# Design review: a minibinder for a Mor transcription activator family protein

The target is a Mor transcription activator family protein from Enterobacteriaceae.

Target sequence: MSKELKQVRELLPDIITELVDLIGWHNTVKMIERLGGCSFLVSKIDNRSDSKRASLLRKILPDNDVRIIQKQYGGETIYIPRCHSALRQLRNLSFMADYNRLIKSGQSQRFILMELCPKYGISDRWAQRIITESCDYHKQLPLL

Starting minibinder: SPFDEFKGSKNPAGQRAWALQMQMLRSLIALNDPGISREDRRRAQESLVGAFARYQETLEEIARQQ

Structure prediction before any mutation:
């Protein structure tokens, strides 16, 4: 692995990038939407009396993902920053990168959207808006 | 999830794609901070643009391997 890539990986990740590593994109977005801006005490897995905090997380996340969070952060208070916009913007940028690749390979916009809209969980109308904004702003990324 | 596509990849290009996605996310978090300084905003924008360009190239590389 190149020194540049290793340095990117070894930067102290904020809590959000760590959560994405642990429980994936979809579940991290759910946590940000529900708990963004909050400090949250994570109960330990073998907690004898604190089922209320575990119950709250289970309203947001599948049981397996709650256990992963408890294993990593049990007994700790974590701060969940408000960053749902950044996560949405990354999804839109990832969509544009895929779209640009497929356009460059010669696929029609119609076929590309049939594949990518379900993949990224976005509507056709929203996808077309993202594409239009990219075309209208030549030197900046579509959603900044 | 498109974010999870490269998570834990054993392919060096997939590992690079994951690292670039994390770099973009870090830059986007900084850009959404209302207290960001003008200099830090410029640096985050440059980092984001560079990471996006390299991410597109990496996706093309991955596609050629298939």
């Amino acid at each position: 692995m190149s020194k540049e890539l290793k340095q990117v990986r070894e930067l102290l990740p904020d809590i959000i990038t760590e959560l994405v590593d642990l429980i994936g994109w979809h579940n991290t977005v759910k946590m940000i939407e529900r708990l963004g801006g909050c400090s949250f005490l994570v109960s330990k897995i073998d907690n004898r009396s604190d089922s209320k905090r575990a119950s709250l997380l289970r309203k947001i996340l599948p049981d397996n993902d709650v256990r992963i969070i408890q294993k990593q952060y049990g007994g700790e208070t974590i701060y969940i920053p408000r960053c749902h916009s950044a996560l949405r913007q990354l999804r839109n940028l990832s969509f544009m990168a895929d779209y640009n690749r497929l356009i460059k390979s010669g696929q029609s916009q119609r076929f590309i959207l049939m594949e990518l809209c379900p993949k990224y969980g976005i509507s056709d109308r929203w996808a077309q808006r993202i594409i239009t904004e990219s075309c209208d702003y030549h030197k900046q990324l579509p959603l900044l | 999830s498109p974010f999870d596509e490269f998570k834990g990849s054993k392919n060096p290009a997939g590992q690079r794609a994951w690292a670039l996605q994390m770099q973009m996310l870090r830059s986007l978090i900084a850009l959404n901070d209302p207290g960001i300084s003008r200099e830090d905003r410029r640096r985050a924008q440059e980092s984001l643009v560079g990471a996006f360009a390299r991410y597109q190239e990496t996706l093309e590389e991955i596609a050629r391997q298939q």

All structures and binding effects described here come from computation, and none has been measured.

## The binder's first loop and the faces of helices 2 and 3

Round 1 makes three mutations in the binder, K7L+A19K+Q23L. K7, in the loop after helix 1, lies against target D21 and hydrogen-bonds to its backbone, while A19 and Q23 in helix 2 have no consistent partner. The variant ranks far lower than the starting design, which remains the baseline. Its position on the target is too uncertain to read contacts from, and the drop cannot be assigned to any one mutation.

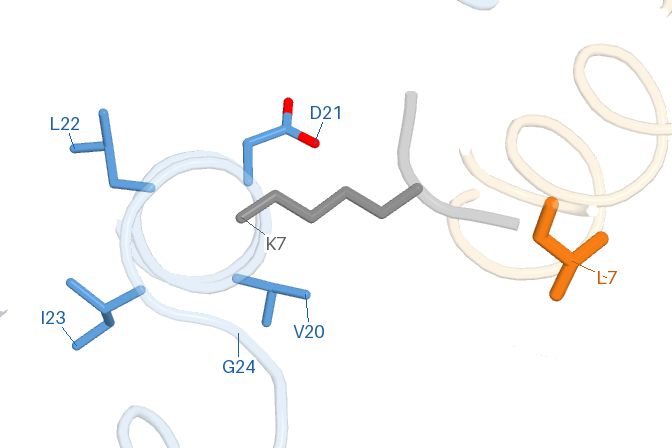
K7L laid onto the starting pose near target V20, D21 and G24, with the old side chain in gray, the new one in orange and target residues in blue. Only one of the repeated predictions is pictured each time, with dashes for its possible hydrogen bonds; the description keeps to bonds found in a majority of the models.

Round 2 tests V49N in binder helix 3, where the valine touches target L141. Predicted affinity is far lower, and the mutation is dropped. The binder adopts a different pose, in which N49 has no regular contact with the target. A polar amide is probably a poor substitute for a small hydrophobic side chain facing a leucine.

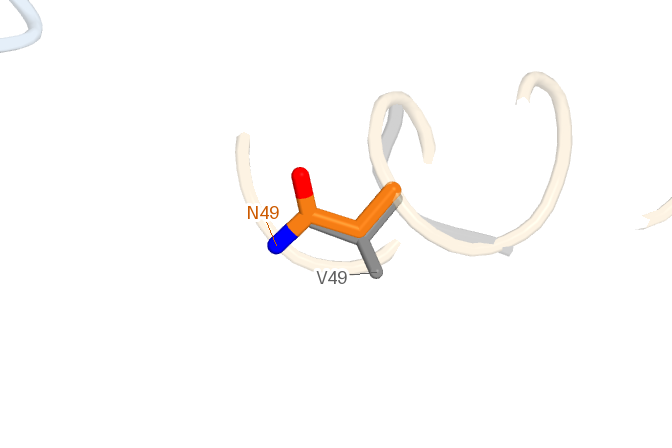
V49N, with the old binder laid onto the new pose and no target residue near enough to draw.

In round 3, L28Y replaces a helix 2 leucine that nestles among target A86, Q89, L90 and L93. This is predicted to impair binding severely, so L28 stays. No reliable pose emerges. A plausible inference is that the leucine already fills its space along this target helix, leaving no room for a longer, rigid ring with a hydroxyl at its tip.

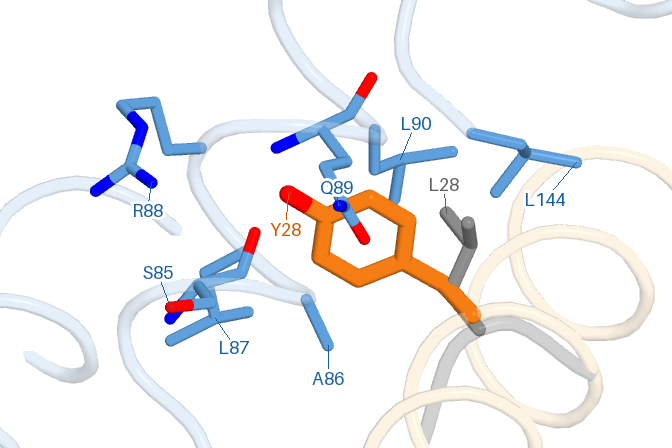
L28Y laid onto the earlier pose, near target A86, Q89 and L90.

Round 4 makes the single mutation K7A, removing the binder lysine that bonds to the backbone of target D21. It ranks about level with the baseline and is not adopted. A7 makes no lasting contact, and binder I29 moves from target I16 to C83. The lysine's hydrogen bond appears dispensable, so its loss alone is unlikely to explain round 1.

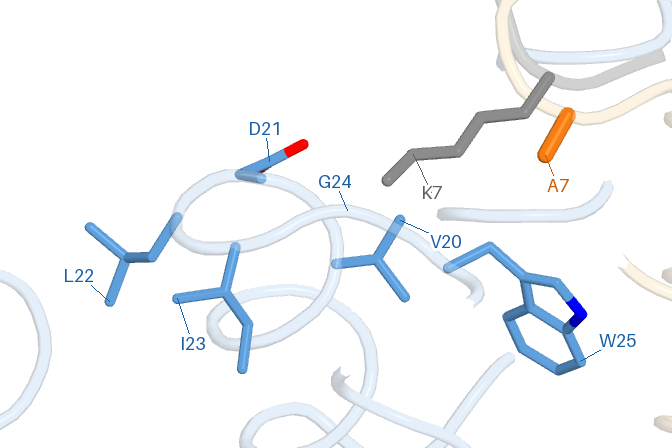
K7A beside target V20, D21, G24 and W25.

## Helix 2 near target L12, and the flanking helices

Round 5 combines K7A+Q21L+R26F. Binder K7 meets target D21 as before, while in helix 2, Q21 grazes target L90 and S94, and R26 rests on target P13. The combination is predicted to boost binding and becomes the baseline.

A7 has no regular partner, and L21 only skims the same residues as the glutamine. F26, however, settles among target V8, L12, I16, W25, V29 and I32. The binder repositions: its S1 hydrogen-bonds to target E33 and its P2 reaches L90 and S94, while helix 1 gives up contacts with Y120, W25 and G24. Burying a phenyl ring in this hydrophobic pocket is a likely source of the gain, especially as K7A alone is neutral, but this round does not separate R26F from Q21L.

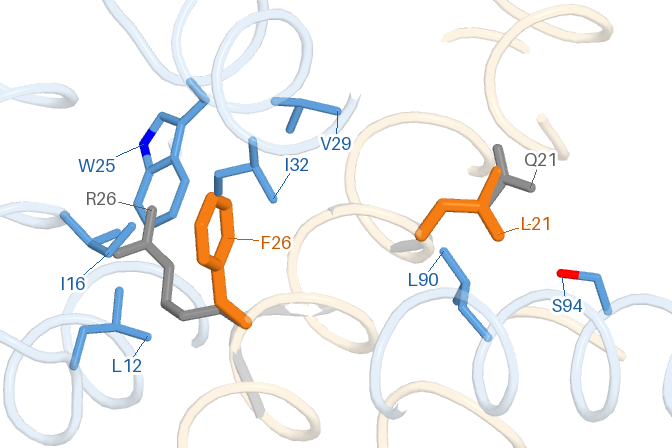
R26F and Q21L, with the old binder laid onto the new pose, near target L12, I16, W25, V29, I32, L90 and S94.

Round 6 introduces F52V in binder helix 3, where the ring spans target L93, M96, A97 and L141. Predicted affinity is essentially unchanged, and F52 is retained. The valine reaches only L93; binder Y55 picks up target S94, and binder L48 loses target L143. Despite its broad contact, the ring seems inessential as long as a hydrophobic side chain remains.

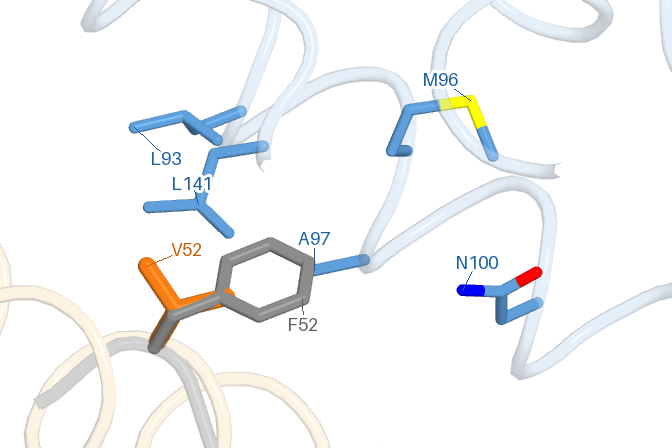
F52V with target L93, M96, A97 and L141.

Round 7 tries F26H on the binder ring enclosed by target V8, L12, I16, W25, V29 and I32. The variant ranks lower and is set aside. The histidine merely brushes target L12 and P13. The binder also slides back toward its starting arrangement, with its P2 on target Y120, F3 on W25 and W18 on V20. Imidazole is smaller and more polar than phenyl, which probably makes it harder to bury here.

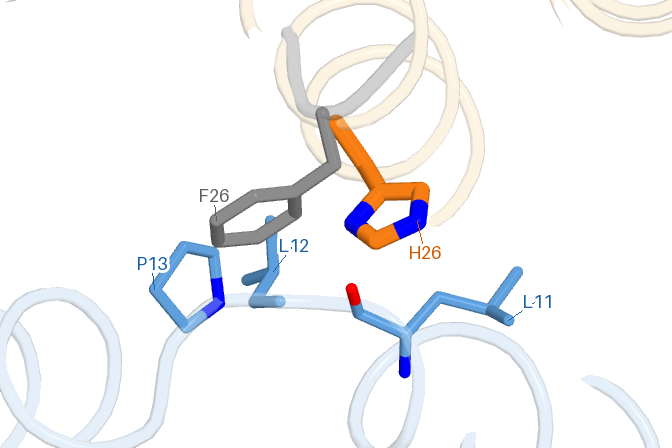
F26H, with the old binder laid onto the new pose, beside target L11, L12 and P13.

In round 8, E5D shortens an acidic side chain in binder helix 1 that forms a salt bridge with target K119 and sits near the like-charged D98. The ranking hardly moves, so the baseline stands. D5 keeps the salt bridge, suggesting that either chain length can reach the flexible lysine.

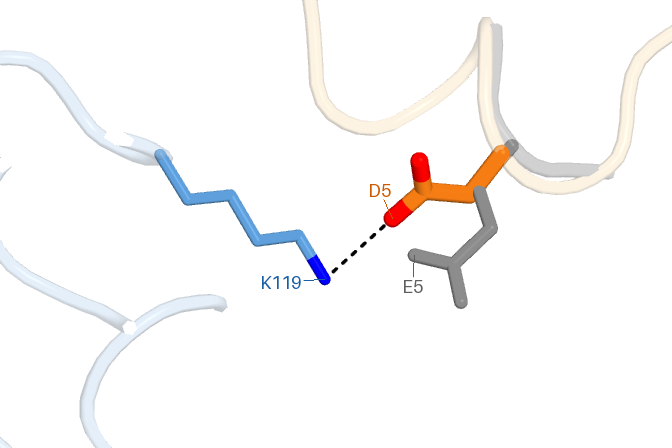
E5D next to target K119.

Round 9 makes R54I in binder helix 3, where the arginine lies against target E4 and pairs with its charge. No clear effect on binding is predicted, and R54 stays. The isoleucine has no dependable contact with the target. The salt bridge probably contributes little, as is common for ion pairs that compete with water.

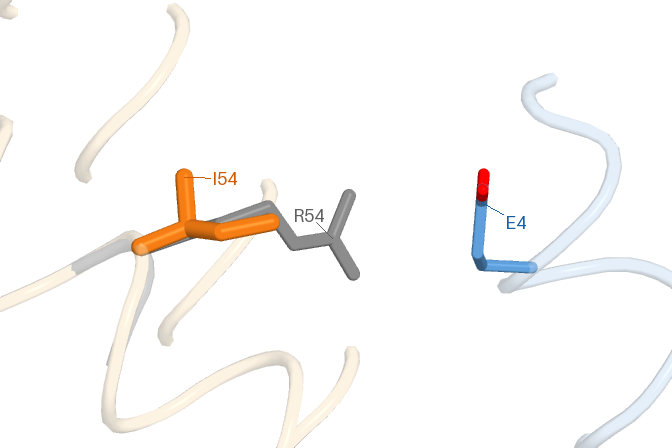
R54I near target E4.

## Around target W25, L11 and L93

Round 10 tests M22E in binder helix 2, where the methionine touches target W25 and V29. Predicted affinity is higher, and the mutation joins the baseline. E22 lies against target L5 and W25. Binder helix 1 also rearranges: P2 leaves target L90 and S94 for Y120, F3 meets R91, D4 hydrogen-bonds to H26, and S1 loses its bond to E33. The glutamate forms no salt bridge or hydrogen bond of its own, so its contacts do not explain the gain; the new seating of helix 1 may contribute.

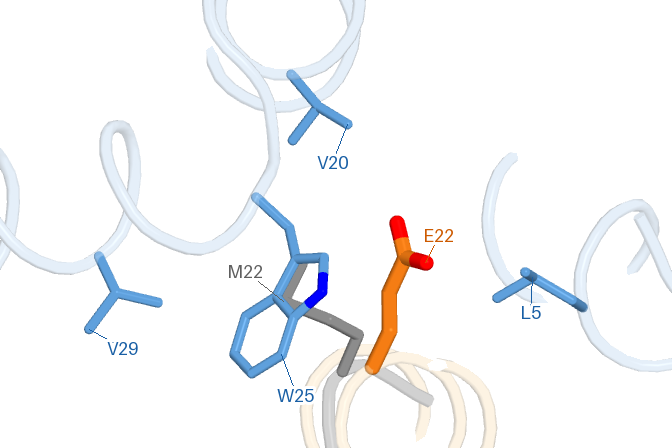
M22E among target L5, V20, W25 and V29.

Round 11 brings L48M to binder helix 3, at a leucine touching target L93. The two designs rank about equally, and the leucine is kept. M48 meets the same residue, and binder M24 now reaches it too. Either flexible hydrophobic side chain seems adequate here.

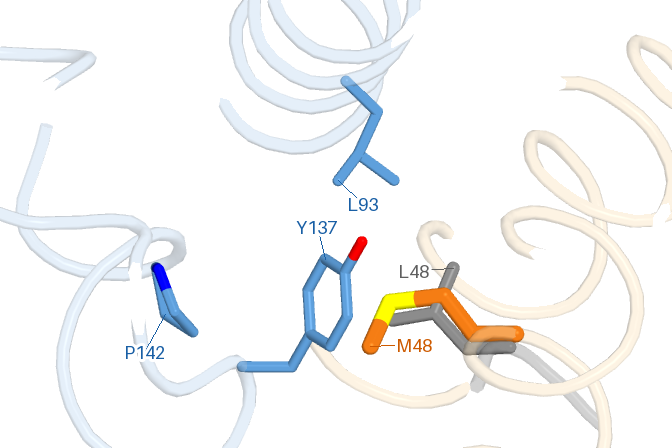
L48M with target L93, Y137 and P142.

Round 12 tests F26L. In the current baseline, the binder's phenylalanine is surrounded by target L5, V8, R9, L12, V20 and W25. The mutation is predicted to diminish binding and is not carried forward. Leucine touches only L12, and binder P2 and F3 lose target Y120 and R91, respectively. Taken with the histidine result, this suggests that the pocket needs a side chain both large and nonpolar, since neither a polar ring nor a smaller hydrophobic group matches phenylalanine.

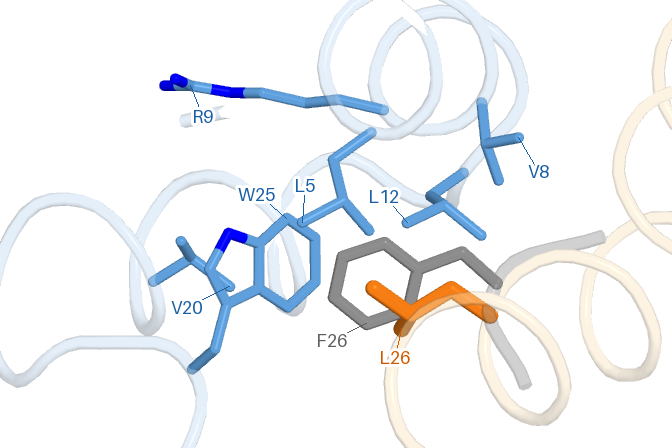
F26L with target L5, V8, R9, L12, V20 and W25.

In round 13, L25Q alters the binder helix 2 leucine that sits between target W25 and L90. Predicted affinity stays about the same, leaving the baseline as it is. Q25 keeps both contacts and adds a hydrogen bond to the backbone of target A86. Elsewhere, binder F3 trades target R91 for S94, while binder P2 gains K119 and binder Q23 gains E4. The new hydrogen bond may just repay the cost of placing an amide among hydrophobic neighbors.

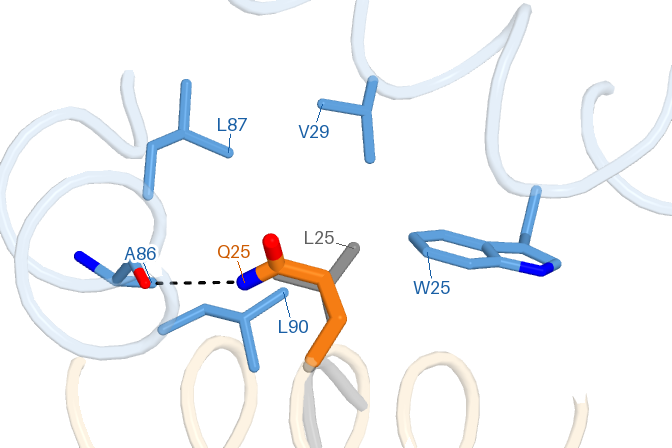
L25Q among target W25, V29, A86, L87 and L90.

Round 14 makes A30E in binder helix 2, where the alanine's methyl group meets target L11. It ranks lower, so A30 remains. The glutamate makes only glancing contact with target R9, and the binder is displaced. Its F3 loses target R91, D4 its bond to H26 and W18 its contact with W25, although S1 and P2 find new partners. A longer, charged side chain probably cannot sit as close to L11 as alanine does.

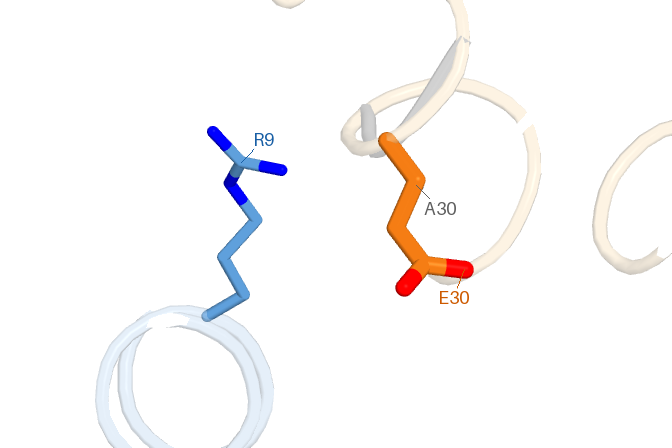
A30E, with the old binder laid onto the new pose, near target R9.

## Helix 1 and the start of helix 2

Round 15 tests W18D, replacing a bulky binder residue that leans on target W25 and H26. This is predicted to improve binding, and the variant becomes the baseline. D18 still touches both residues and now hydrogen-bonds to each. Binder F3 gains contact with target W25 and a hydrogen bond from its own backbone to H26, and binder A7 also reaches H26. The small carboxylate likely satisfies donors that the tryptophan left unpaired, while making room for helix 1 and its loop to approach.

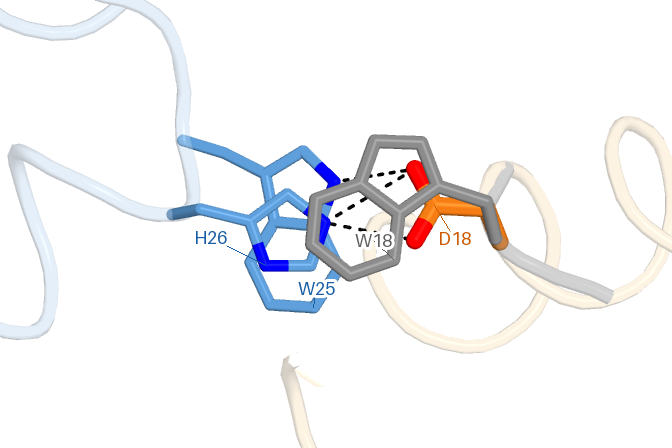
W18D beside target W25 and H26.

Round 16 tries E5Y at the binder glutamate that pairs with target K119 and lies close to D98. The ranking is much the same, and the mutation is not taken up. The tyrosine rests against K119 without a salt bridge, and binder F3 gains target L87. New packing and relief from the nearby negative charge may offset the lost ion pair, or this position may simply matter little.

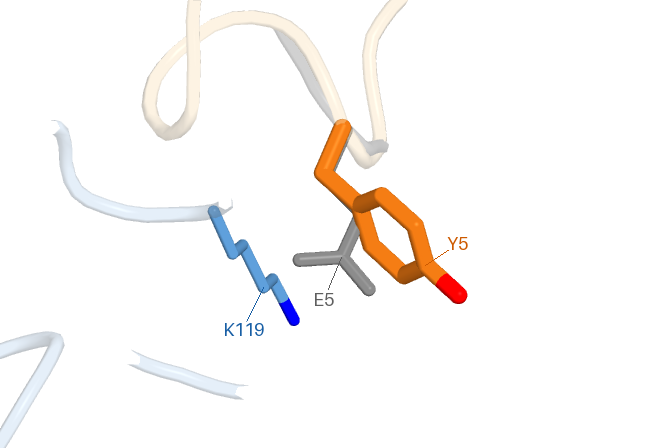
E5Y next to target K119.

## What the target wants from a binder

The best design is the round 15 baseline, K7A+W18D+Q21L+M22E+R26F. It ranks far higher than the start, and its interface is predicted with confidence.

Final sequence: SPFDEFAGSKNPAGQRADALLEQMLFSLIALNDPGISREDRRRAQESLVGAFARYQETLEEIARQQ

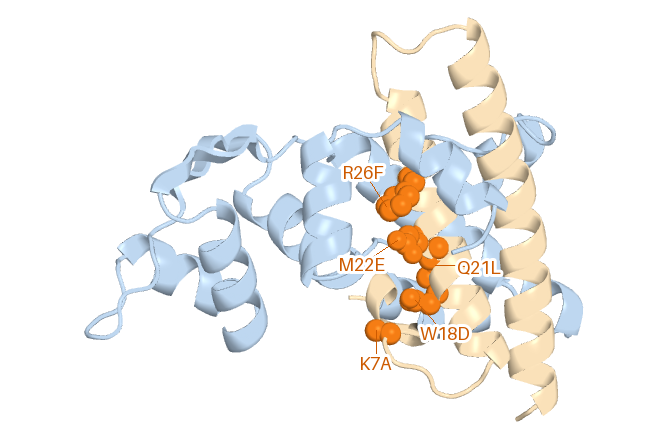
The final complex, with the target in pale blue, the binder in pale orange and side chains that differ from the start as orange spheres.

The predictions favor an interface centered on binder helix 2. Position 26 does best with a large nonpolar ring, phenylalanine, set among target L5, V8, R9, L12 and V20. Leucine at 28 suits target A86, Q89 and L90, and a small alanine at 30 suits L11. Beside target W25, acidic residues are favored over the original hydrophobic ones: aspartate at 18 hydrogen-bonds to W25 and H26, and glutamate at 22 is preferred for less clear reasons.

Binder helix 3 adds hydrophobic contact along target L93, A97 and L141, where valine at 49 is worth keeping. Binder positions 48 and 52 accept the other hydrophobic residues tried, and 25 accepts glutamine. The salt bridges from binder positions 5 and 54 can each be removed with little predicted effect.

The modelled outcomes argue most strongly against tyrosine at 28, asparagine at 49 and the combination K7L+A19K+Q23L. They also disfavor histidine or leucine at 26 and glutamate at 30.